Scientist: The target is riboflavin kinase from Candidatus Magasanikbacteria, possibly just one domain of it: MLGGKIIRGDGIGRTLGFPTANIDISPDKVHFDAGVYAARATLFGNVYKAALVIMKQPLKVEAHLLDYSGDDIYGQEIHFEPVQRVSTLERYDTMEELKRKIEKDILLVRVVFKDHIENADRDDHPM

The starting minibinder is: MSLYEENGSEFLKNQLESYKKDKDENKRKELLEFLEKSLPISKEEGAEEEFIKLIEKIIKELQ

The two are predicted to dock like this:
């Protein structure tokens, strides 16, 4: 589990259509390898599905909250429970390719949470 | 080059270098449109002045 204060970033994710929270966290608190993770985010006592991005050297932790539409989160504390790494960091030649990768990662995040709640063998009883 | 491996400044520099490598007009138009959208958003988000200046510099170069 990891977390910290939401700080302002460069706005690149928001411009691409994927608003991101930038997390102020010390490197010694991050015990996960670099990558894109499906994670549960807790913010204001509510739980959200998140695409959590962990970069190393330098350390950078960012998240896109799925289905979050609120405002004014800067300075707030957020915590993540990473569930599964879904993707690696990849090289892109165009903005269109980057947007497609982010969209794919978000879909992979949704699949992970569907599999954790429901049996992958078509169980009709939600857990 | 990817967004997930780089800070925002390095990301933009890599996109500009990608355009310069082959002079693909679609890359120029896409990057220019992105940056024109990004500039007010990044200012609203409180991005560092150095990053804002980088956006402005690249826009001028692509025009």
């Amino acid at each position: 589990m990891l977390g910290g204060k939401i700080i302002r970033g460069d706005g690149i994710g928001r411009t691409l259509g994927f608003p991101t929270a930038n997390i102020d966290i010390s490197p010694d608190k991050v015990h996960f390898d670099a990558g894109v993770y499906a994670a549960r985010a807790t913010l204001f006592g509510n739980v959200y599905k998140a695409a959590l991005v962990i970069m190393k050297q330098p350390l950078k932790v960012e998240a896109h909250l799925l289905d979050y539409s609120g405002d004014d989160i800067y300075g707030q504390e957020i915590h993540f429970e990473p569930v599964q790494r879904v993707s690696t960091l990849e090289r892109y030649d165009t903005m269109e390719e980057l947007k497609r990768k982010i969209e794919k990662d978000i879909l992979l995040v949704r699949v992970v949470f569907k599999d954790h709640i429901e049996n992958a063998d078509r169980d009709d009883h939600p857990m | 080059m990817s967004l997930y491996e780089e800070n925002g400044s390095e990301f933009l520099k890599n996109q500009l270098e990608s355009y310069k490598k082959d002079k693909d007009e679609n890359k120029r138009k896409e990057l220019l449109e992105f940056l024109e959208k990004s500039l007010p958003i990044s200012k609203e988000e409180g991005a560092e002045e150095e990053f804002i200046k980088l956006i402005e510099k690249i826009i001028k170069e692509l025009q």

Colleague: Every structure and binding outcome here is computed, with no measurement behind it.

Scientist: Is a binder with threonine in place of Lys27 and tyrosine in place of Phe51 a weaker or stronger partner?

Colleague: Weaker, the prediction says, so the starting design remains our baseline. Lys27 only grazes the target's Thr94, while Phe51 rests against its Asp10 and Ile12. A hydroxyl may suit that spot poorly, but the variant's placement is uncertain.

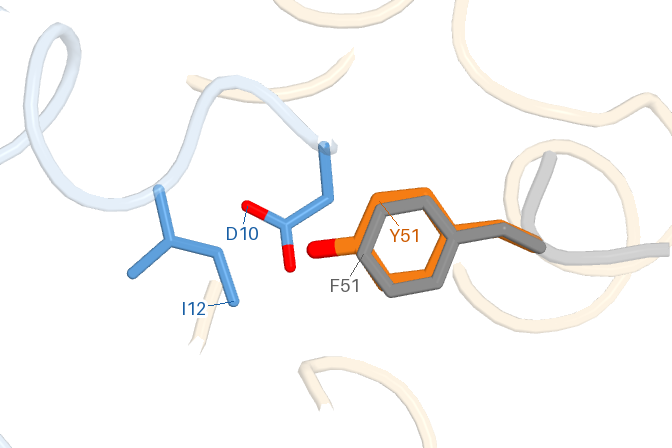
Tyrosine in place of Phe51 near Asp10 and Ile12, with the old side chain gray, the new orange and target residues blue. Only one of the repeated predictions is pictured each time, with dashes for its possible hydrogen bonds; some don't hold up in repeat predictions, and the text doesn't count them.

Scientist: Tell me whether valine in place of Phe11, with tryptophan in place of Phe34, gains or loses affinity.

Colleague: It loses predicted affinity. Both phenylalanines touch the target's Ile12 and Met95. Valine might underfill that greasy surface and tryptophan crowd it, though no reliable structure shows this.

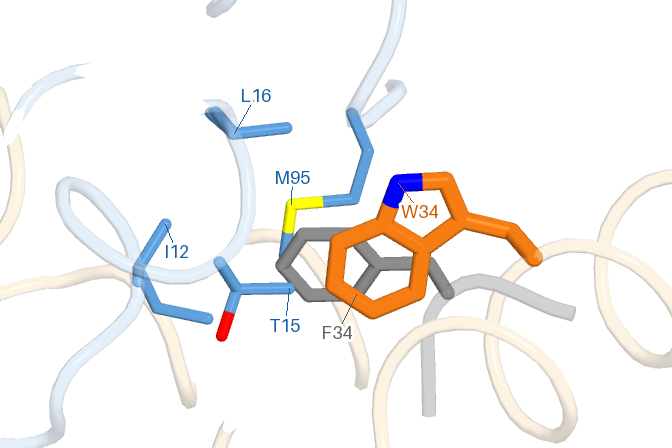
Tryptophan in place of Phe34, with target Ile12, Thr15, Leu16 and Met95.

Scientist: What's your best estimate for glutamate in place of Met1 and tyrosine in place of Phe11?

Colleague: Binding weakens greatly, by this estimate. Met1 has no lasting contact, while Phe11 meets the target's Ile12, Met95 and Leu98. Burying a hydroxyl there could be costly, but the variant's position is unresolved.

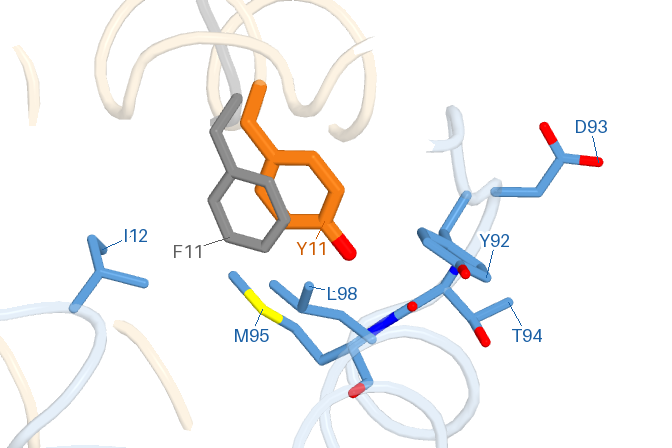
Tyrosine in place of Phe11, with target Ile12, Tyr92, Met95 and Leu98.

Scientist: True or false: aspartate in place of both Phe11 and Ser38 would boost affinity.

Colleague: False; predicted affinity goes down. Ser38, in the binder's second helix, touches the target's Thr15. The new arrangement is unclear, but a charge plausibly makes a poor substitute for Phe11's nonpolar ring.

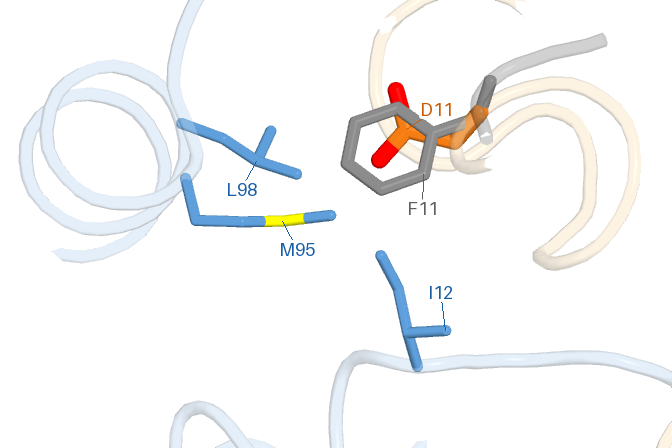
Aspartate in place of Phe11, with target Ile12, Met95 and Leu98.

Scientist: Phenylalanine in place of Leu3, with glutamate in place of Lys27, would impair recognition. True?

Colleague: True, as modelled. Leu3, in the binder's opening loop, leans on the target's Leu98. Without a dependable pose, I can't separate the added bulk from the reversed charge.

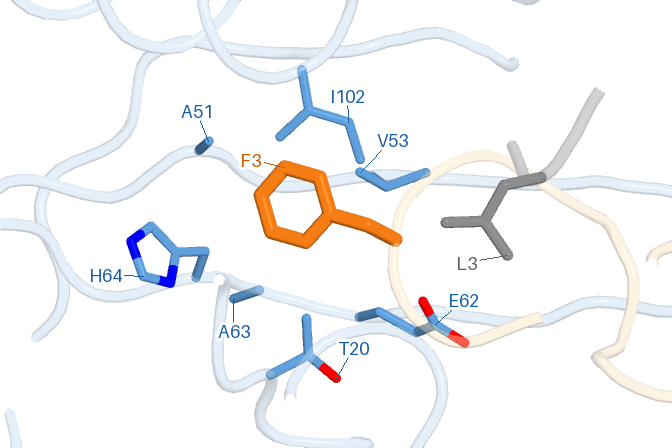
Phenylalanine in place of Leu3, overlaid on the earlier pose, near target Thr20, Val53 and Ile102.

Scientist: Is the variant with threonine in place of Met1 and leucine in place of Ser38 worse at binding than the baseline?

Colleague: No, it's predicted to be far better, and becomes the baseline. Thr1 just brushes the target's Ile12 and Glu62. Leu38 keeps serine's contact with target Thr15 and adds Gly11 and Ile12, while the binder's Ile41 also reaches Gly11. That nonpolar cover probably outweighs lost packing by binder Glu45 and Ala47, though neither mutation appears alone.

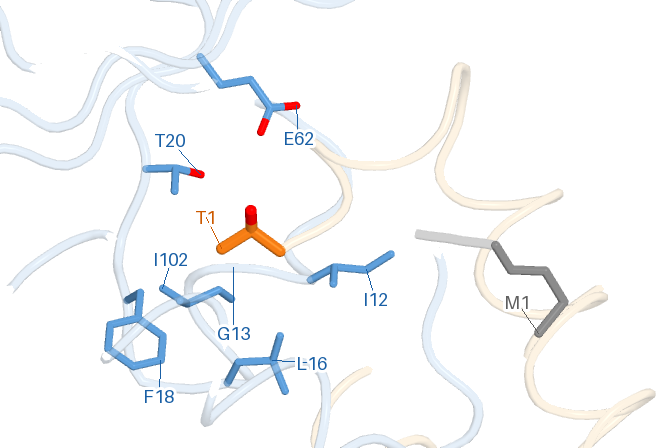
Threonine in place of Met1, with the old binder overlaid on the new pose, near target Ile12 and Glu62.

Scientist: Do glutamine in place of Leu38 and serine in place of Glu48 make a weaker or stronger partner?

Colleague: Much weaker, the model suggests. Gln38 hydrogen-bonds to the target's Thr15 and Asp10 backbone but loses Gly11. Binder position 48 stays clear of the target either way, so polar bonds seem a poor exchange for leucine's fit.

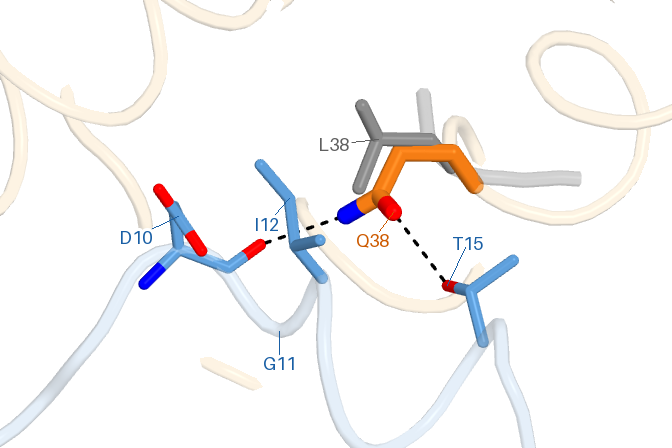
Glutamine in place of Leu38, with target Asp10, Gly11, Ile12 and Thr15.

Scientist: Tell me whether tyrosine in place of Ser2, with asparagine in place of Glu30, gains or loses affinity.

Colleague: Neither; predicted affinity is about level, and the baseline stays. Position 2 trades the target's Ile12 for Leu89, Glu90 and Arg91, and Asn30 removes a negative charge near target Glu96. However, the binder's Tyr4 loses target Leu98, Lys101 and Ile102, perhaps cancelling any benefit.

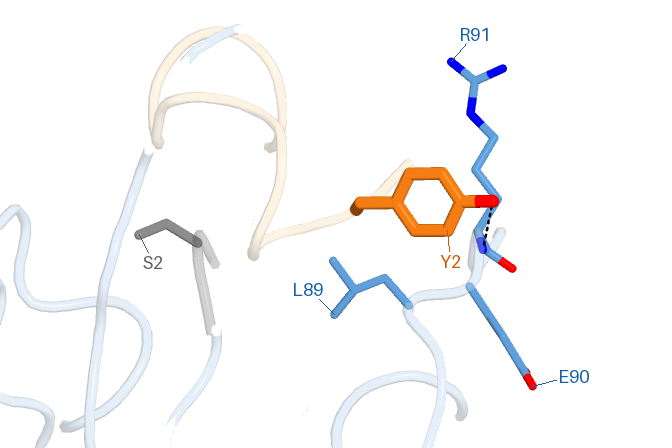
Tyrosine in place of Ser2, with the old binder overlaid on the new pose, beside target Leu89, Glu90 and Arg91.

Scientist: Would aspartate in place of Glu5 and methionine in place of Leu38 strengthen, weaken or preserve binding?

Colleague: Weaken it sharply, by this estimate. Asp5 keeps the salt bridge to the target's Arg91, but Met38 and the binder's Ile41 both lose target Gly11. Being hydrophobic apparently isn't enough at 38.

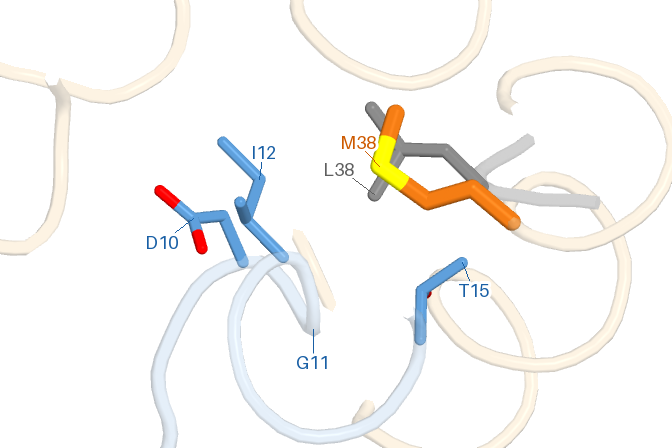
Methionine in place of Leu38, with target Gly11, Ile12 and Thr15.

Scientist: True or false: leucine in place of Glu5 and glycine in place of Glu6 would boost affinity.

Colleague: True, computed affinity goes up, and both are carried forward. Position 5 gives up that salt bridge to nestle against the target's Ile12 and Leu98, while position 6 is marginal before and after. Burying nonpolar surface may be worth more than the ion pair, and glycine may help the loop bend.

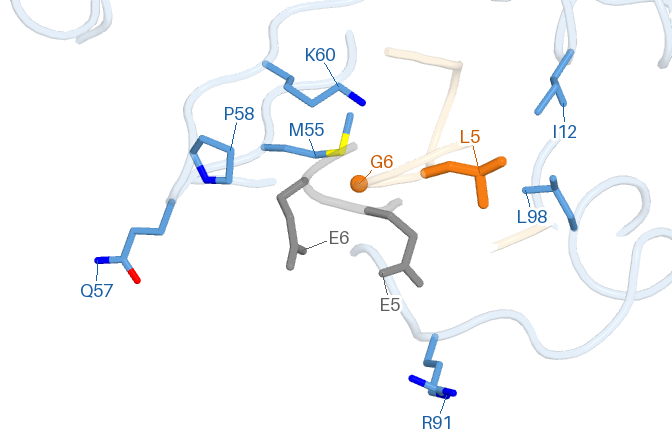
Leucine and glycine in place of Glu5 and Glu6, with target Ile12, Lys60, Arg91 and Leu98.

Scientist: Phenylalanine in place of Thr1, with glycine in place of Leu3, would impair recognition. True?

Colleague: True, in the prediction. Unlike the lightly touching threonine, Phe1 settles among target residues including Phe18, Thr20 and Ile102. Gly3 keeps a backbone hydrogen bond to target Glu62 but loses Thr20 and Ile102, where Leu3 sits in this baseline. Glycine might leave the loop too loose.

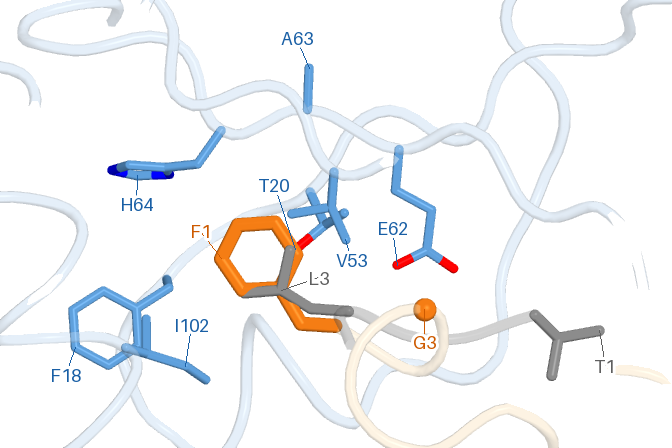
Phenylalanine and glycine in place of Thr1 and Leu3, with the old binder overlaid on the new pose, near target Phe18, Thr20 and Ile102.

Scientist: Is the variant with alanine in place of Leu3 and serine in place of Gly8 worse than the baseline?

Colleague: No, it's modelled as better and becomes the baseline. Ala3 keeps the backbone bond and tucks against the target's Val53, Lys60 and Glu62, while binder Thr1 takes over target Ile102. Ser8, in the first helix, turns a faint contact with target Asp10 into a hydrogen bond. Either mutation could be responsible.

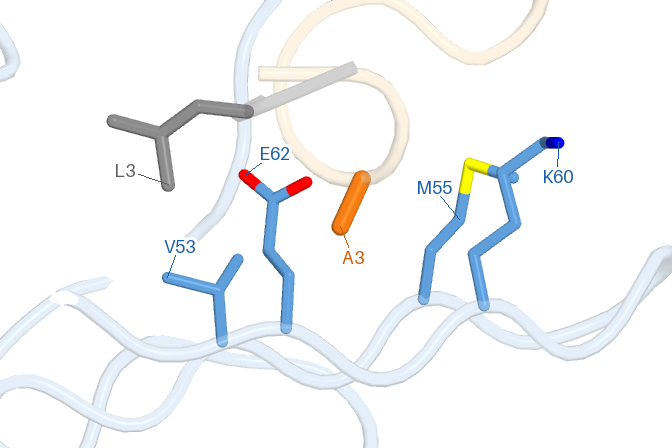
Alanine in place of Leu3, with the old binder overlaid on the new pose, beside target Val53, Lys60 and Glu62.

Scientist: Do phenylalanine in place of Leu16 and valine in place of Glu30 make a weaker or stronger partner?

Colleague: Neither, by prediction, so the baseline holds. Binder position 16 stays off the target, and Val30 merely skims its Met95. Both seem too peripheral to matter.

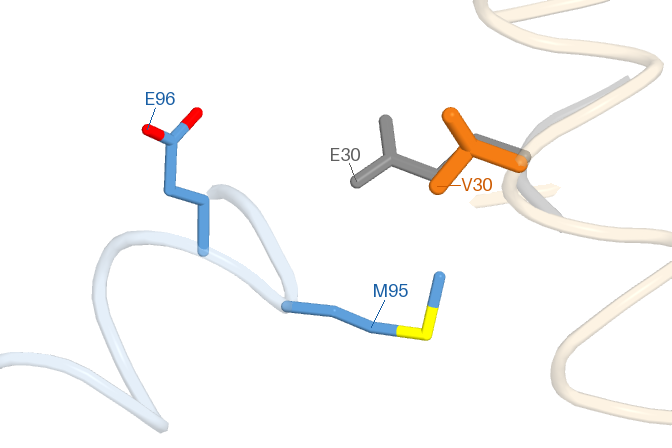
Valine in place of Glu30, near target Met95 and Glu96.

Scientist: Tell me whether lysine in place of Phe11, with methionine in place of Leu31, gains or loses affinity.

Colleague: It loses a great deal of predicted affinity. Phe11 now lies against the target's Tyr92, Thr94 and Met95, and lysine holds none of them, presumably preferring water. Position 31 also loses its slight touch on Met95.

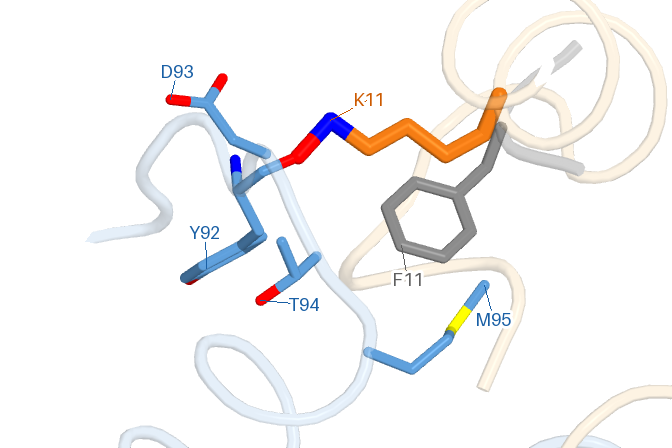
Lysine in place of Phe11, with target Tyr92, Thr94 and Met95.

Scientist: What's your estimate for isoleucine in place of Leu38 and tyrosine in place of Phe51?

Colleague: Binding is expected to weaken greatly. Ile38 retains only the target's Thr15, perhaps because it branches too near the backbone. Tyr51 hydrogen-bonds to the backbone of target Asp10, which binder Ser42 releases. Both mutated positions lose target Ile12, as does binder Leu5, and new hydrogen bonds elsewhere don't appear to compensate.

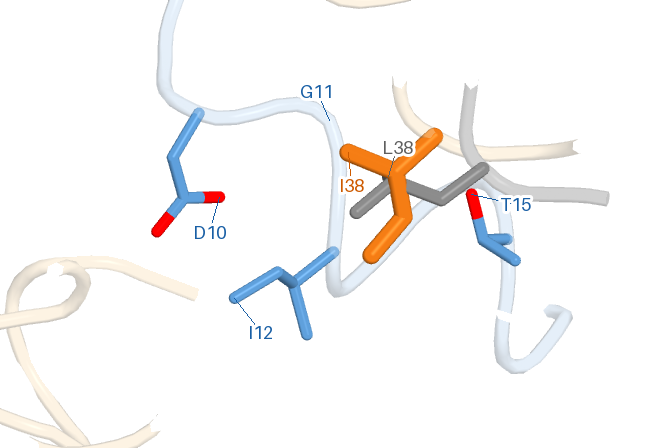
Isoleucine in place of Leu38, with target Gly11, Ile12 and Thr15.

Scientist: True or false: arginine in place of Ala3 and isoleucine in place of Tyr4 would boost affinity.

Colleague: False; predicted affinity plunges, and the binder shifts. Tyr4 fills a pocket including the target's Val36, Val53, Leu89 and Ile102, and hydrogen-bonds to its Asp105. Ile4 only grazes target Lys60, and Arg3 makes no lasting contact. Either crowding at 3 or losing the ring could dislodge the loop.

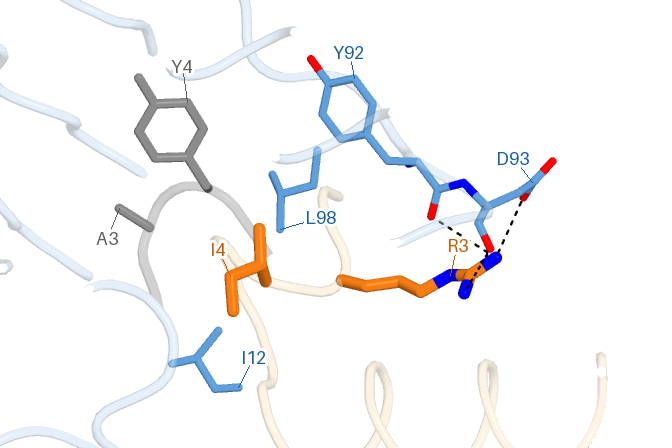
Arginine and isoleucine in place of Ala3 and Tyr4, with the old binder overlaid on the new pose, near target Ile12, Tyr92 and Leu98.

Scientist: Tryptophan in place of Tyr4, with arginine in place of Lys37, would impair recognition. True?

Colleague: Not true; modelled recognition stays steady, and the baseline stands. Trp4 touches less of the pocket but keeps the target's Val36, Val53, Ile102 and the Asp105 bond, suggesting another aromatic donor can serve. Arg37 hydrogen-bonds to the backbone of target Thr15, which lysine hardly reaches, possibly offsetting a loss.

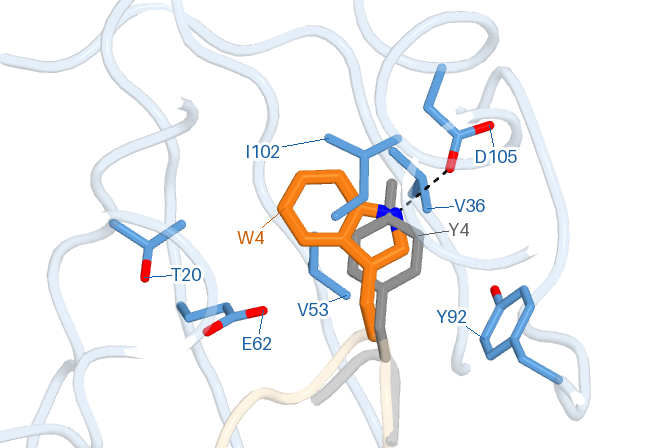
Tryptophan in place of Tyr4, with target Val36, Val53, Ile102 and Asp105.

Scientist: Is the variant with histidine in place of Phe11 and asparagine in place of Ser42 worse than the baseline?

Colleague: Yes, predicted worse. Asn42 preserves serine's bond to the backbone of target Asp10. His11 swaps phenylalanine's packing for a hydrogen bond to the backbone of target Tyr92, so its more polar ring is the likelier cause.

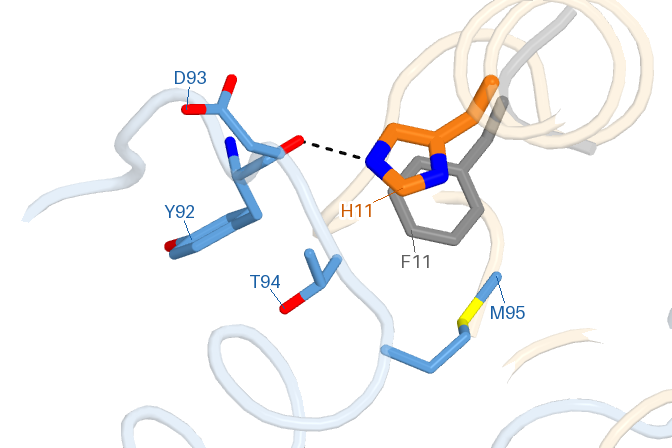
Histidine in place of Phe11, with target Tyr92, Thr94 and Met95.

Scientist: Do lysine in place of Leu38 and leucine in place of Phe51 make a weaker or stronger partner?

Colleague: Far weaker, in the model. Lys38 bonds to the backbone of target Asp10 but loses Gly11, while Leu51 leaves target Ile12 and scarcely reaches Asp10. Both probably loosen the grip on this stretch.

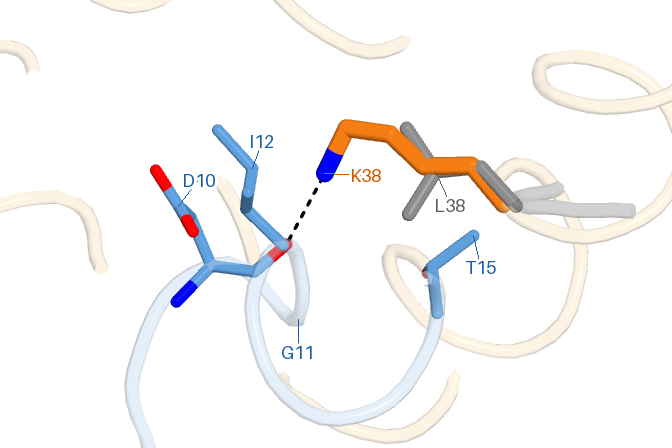
Lysine in place of Leu38, with target Asp10, Gly11, Ile12 and Thr15.

Scientist: Which design comes out best overall?

Colleague: The baseline carrying Thr1, Ala3, Leu5, Gly6, Ser8 and Leu38, which has a confidently modelled interface and is predicted to bind far better than the start: TSAYLGNSSEFLKNQLESYKKDKDENKRKELLEFLEKLLPISKEEGAEEEFIKLIEKIIKELQ

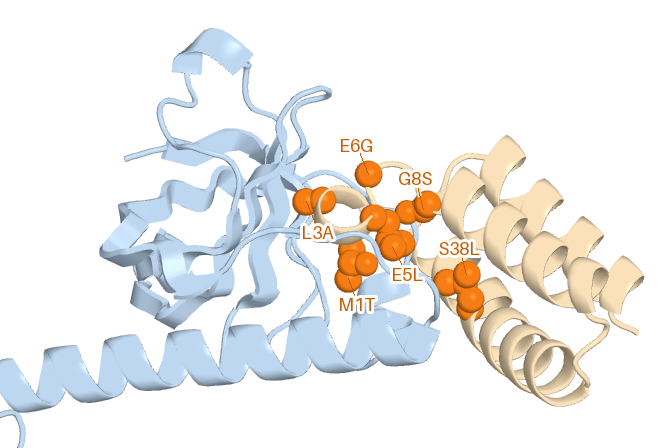
The final complex, with the target pale blue, the binder pale orange and side chains that differ from the start as orange spheres.

Scientist: What does this target want from a binder?

Colleague: The predictions favor fitted nonpolar side chains, though paired mutations make individual credit tentative. In the binder's opening loop, they favor alanine at 3, with its backbone bonded to target Glu62, tyrosine or tryptophan at 4, reaching target Asp105, and leucine at 5, against target Ile12 and Leu98.

On the helices, they favor leucine at 38 over the target's Gly11, Ile12 and Thr15, phenylalanines at 11 and 34 by its Met95, and another at 51 by its Ile12. Around these, binder Ser8 and Ser42 hydrogen-bond to target Asp10, and binder Glu44 and Glu45 pair with target Arg14.

They argue against bulk at 3, losing the ring at 4, and polar, charged or differently shaped replacements at 11, 38 and 51, even when those offer a new hydrogen bond.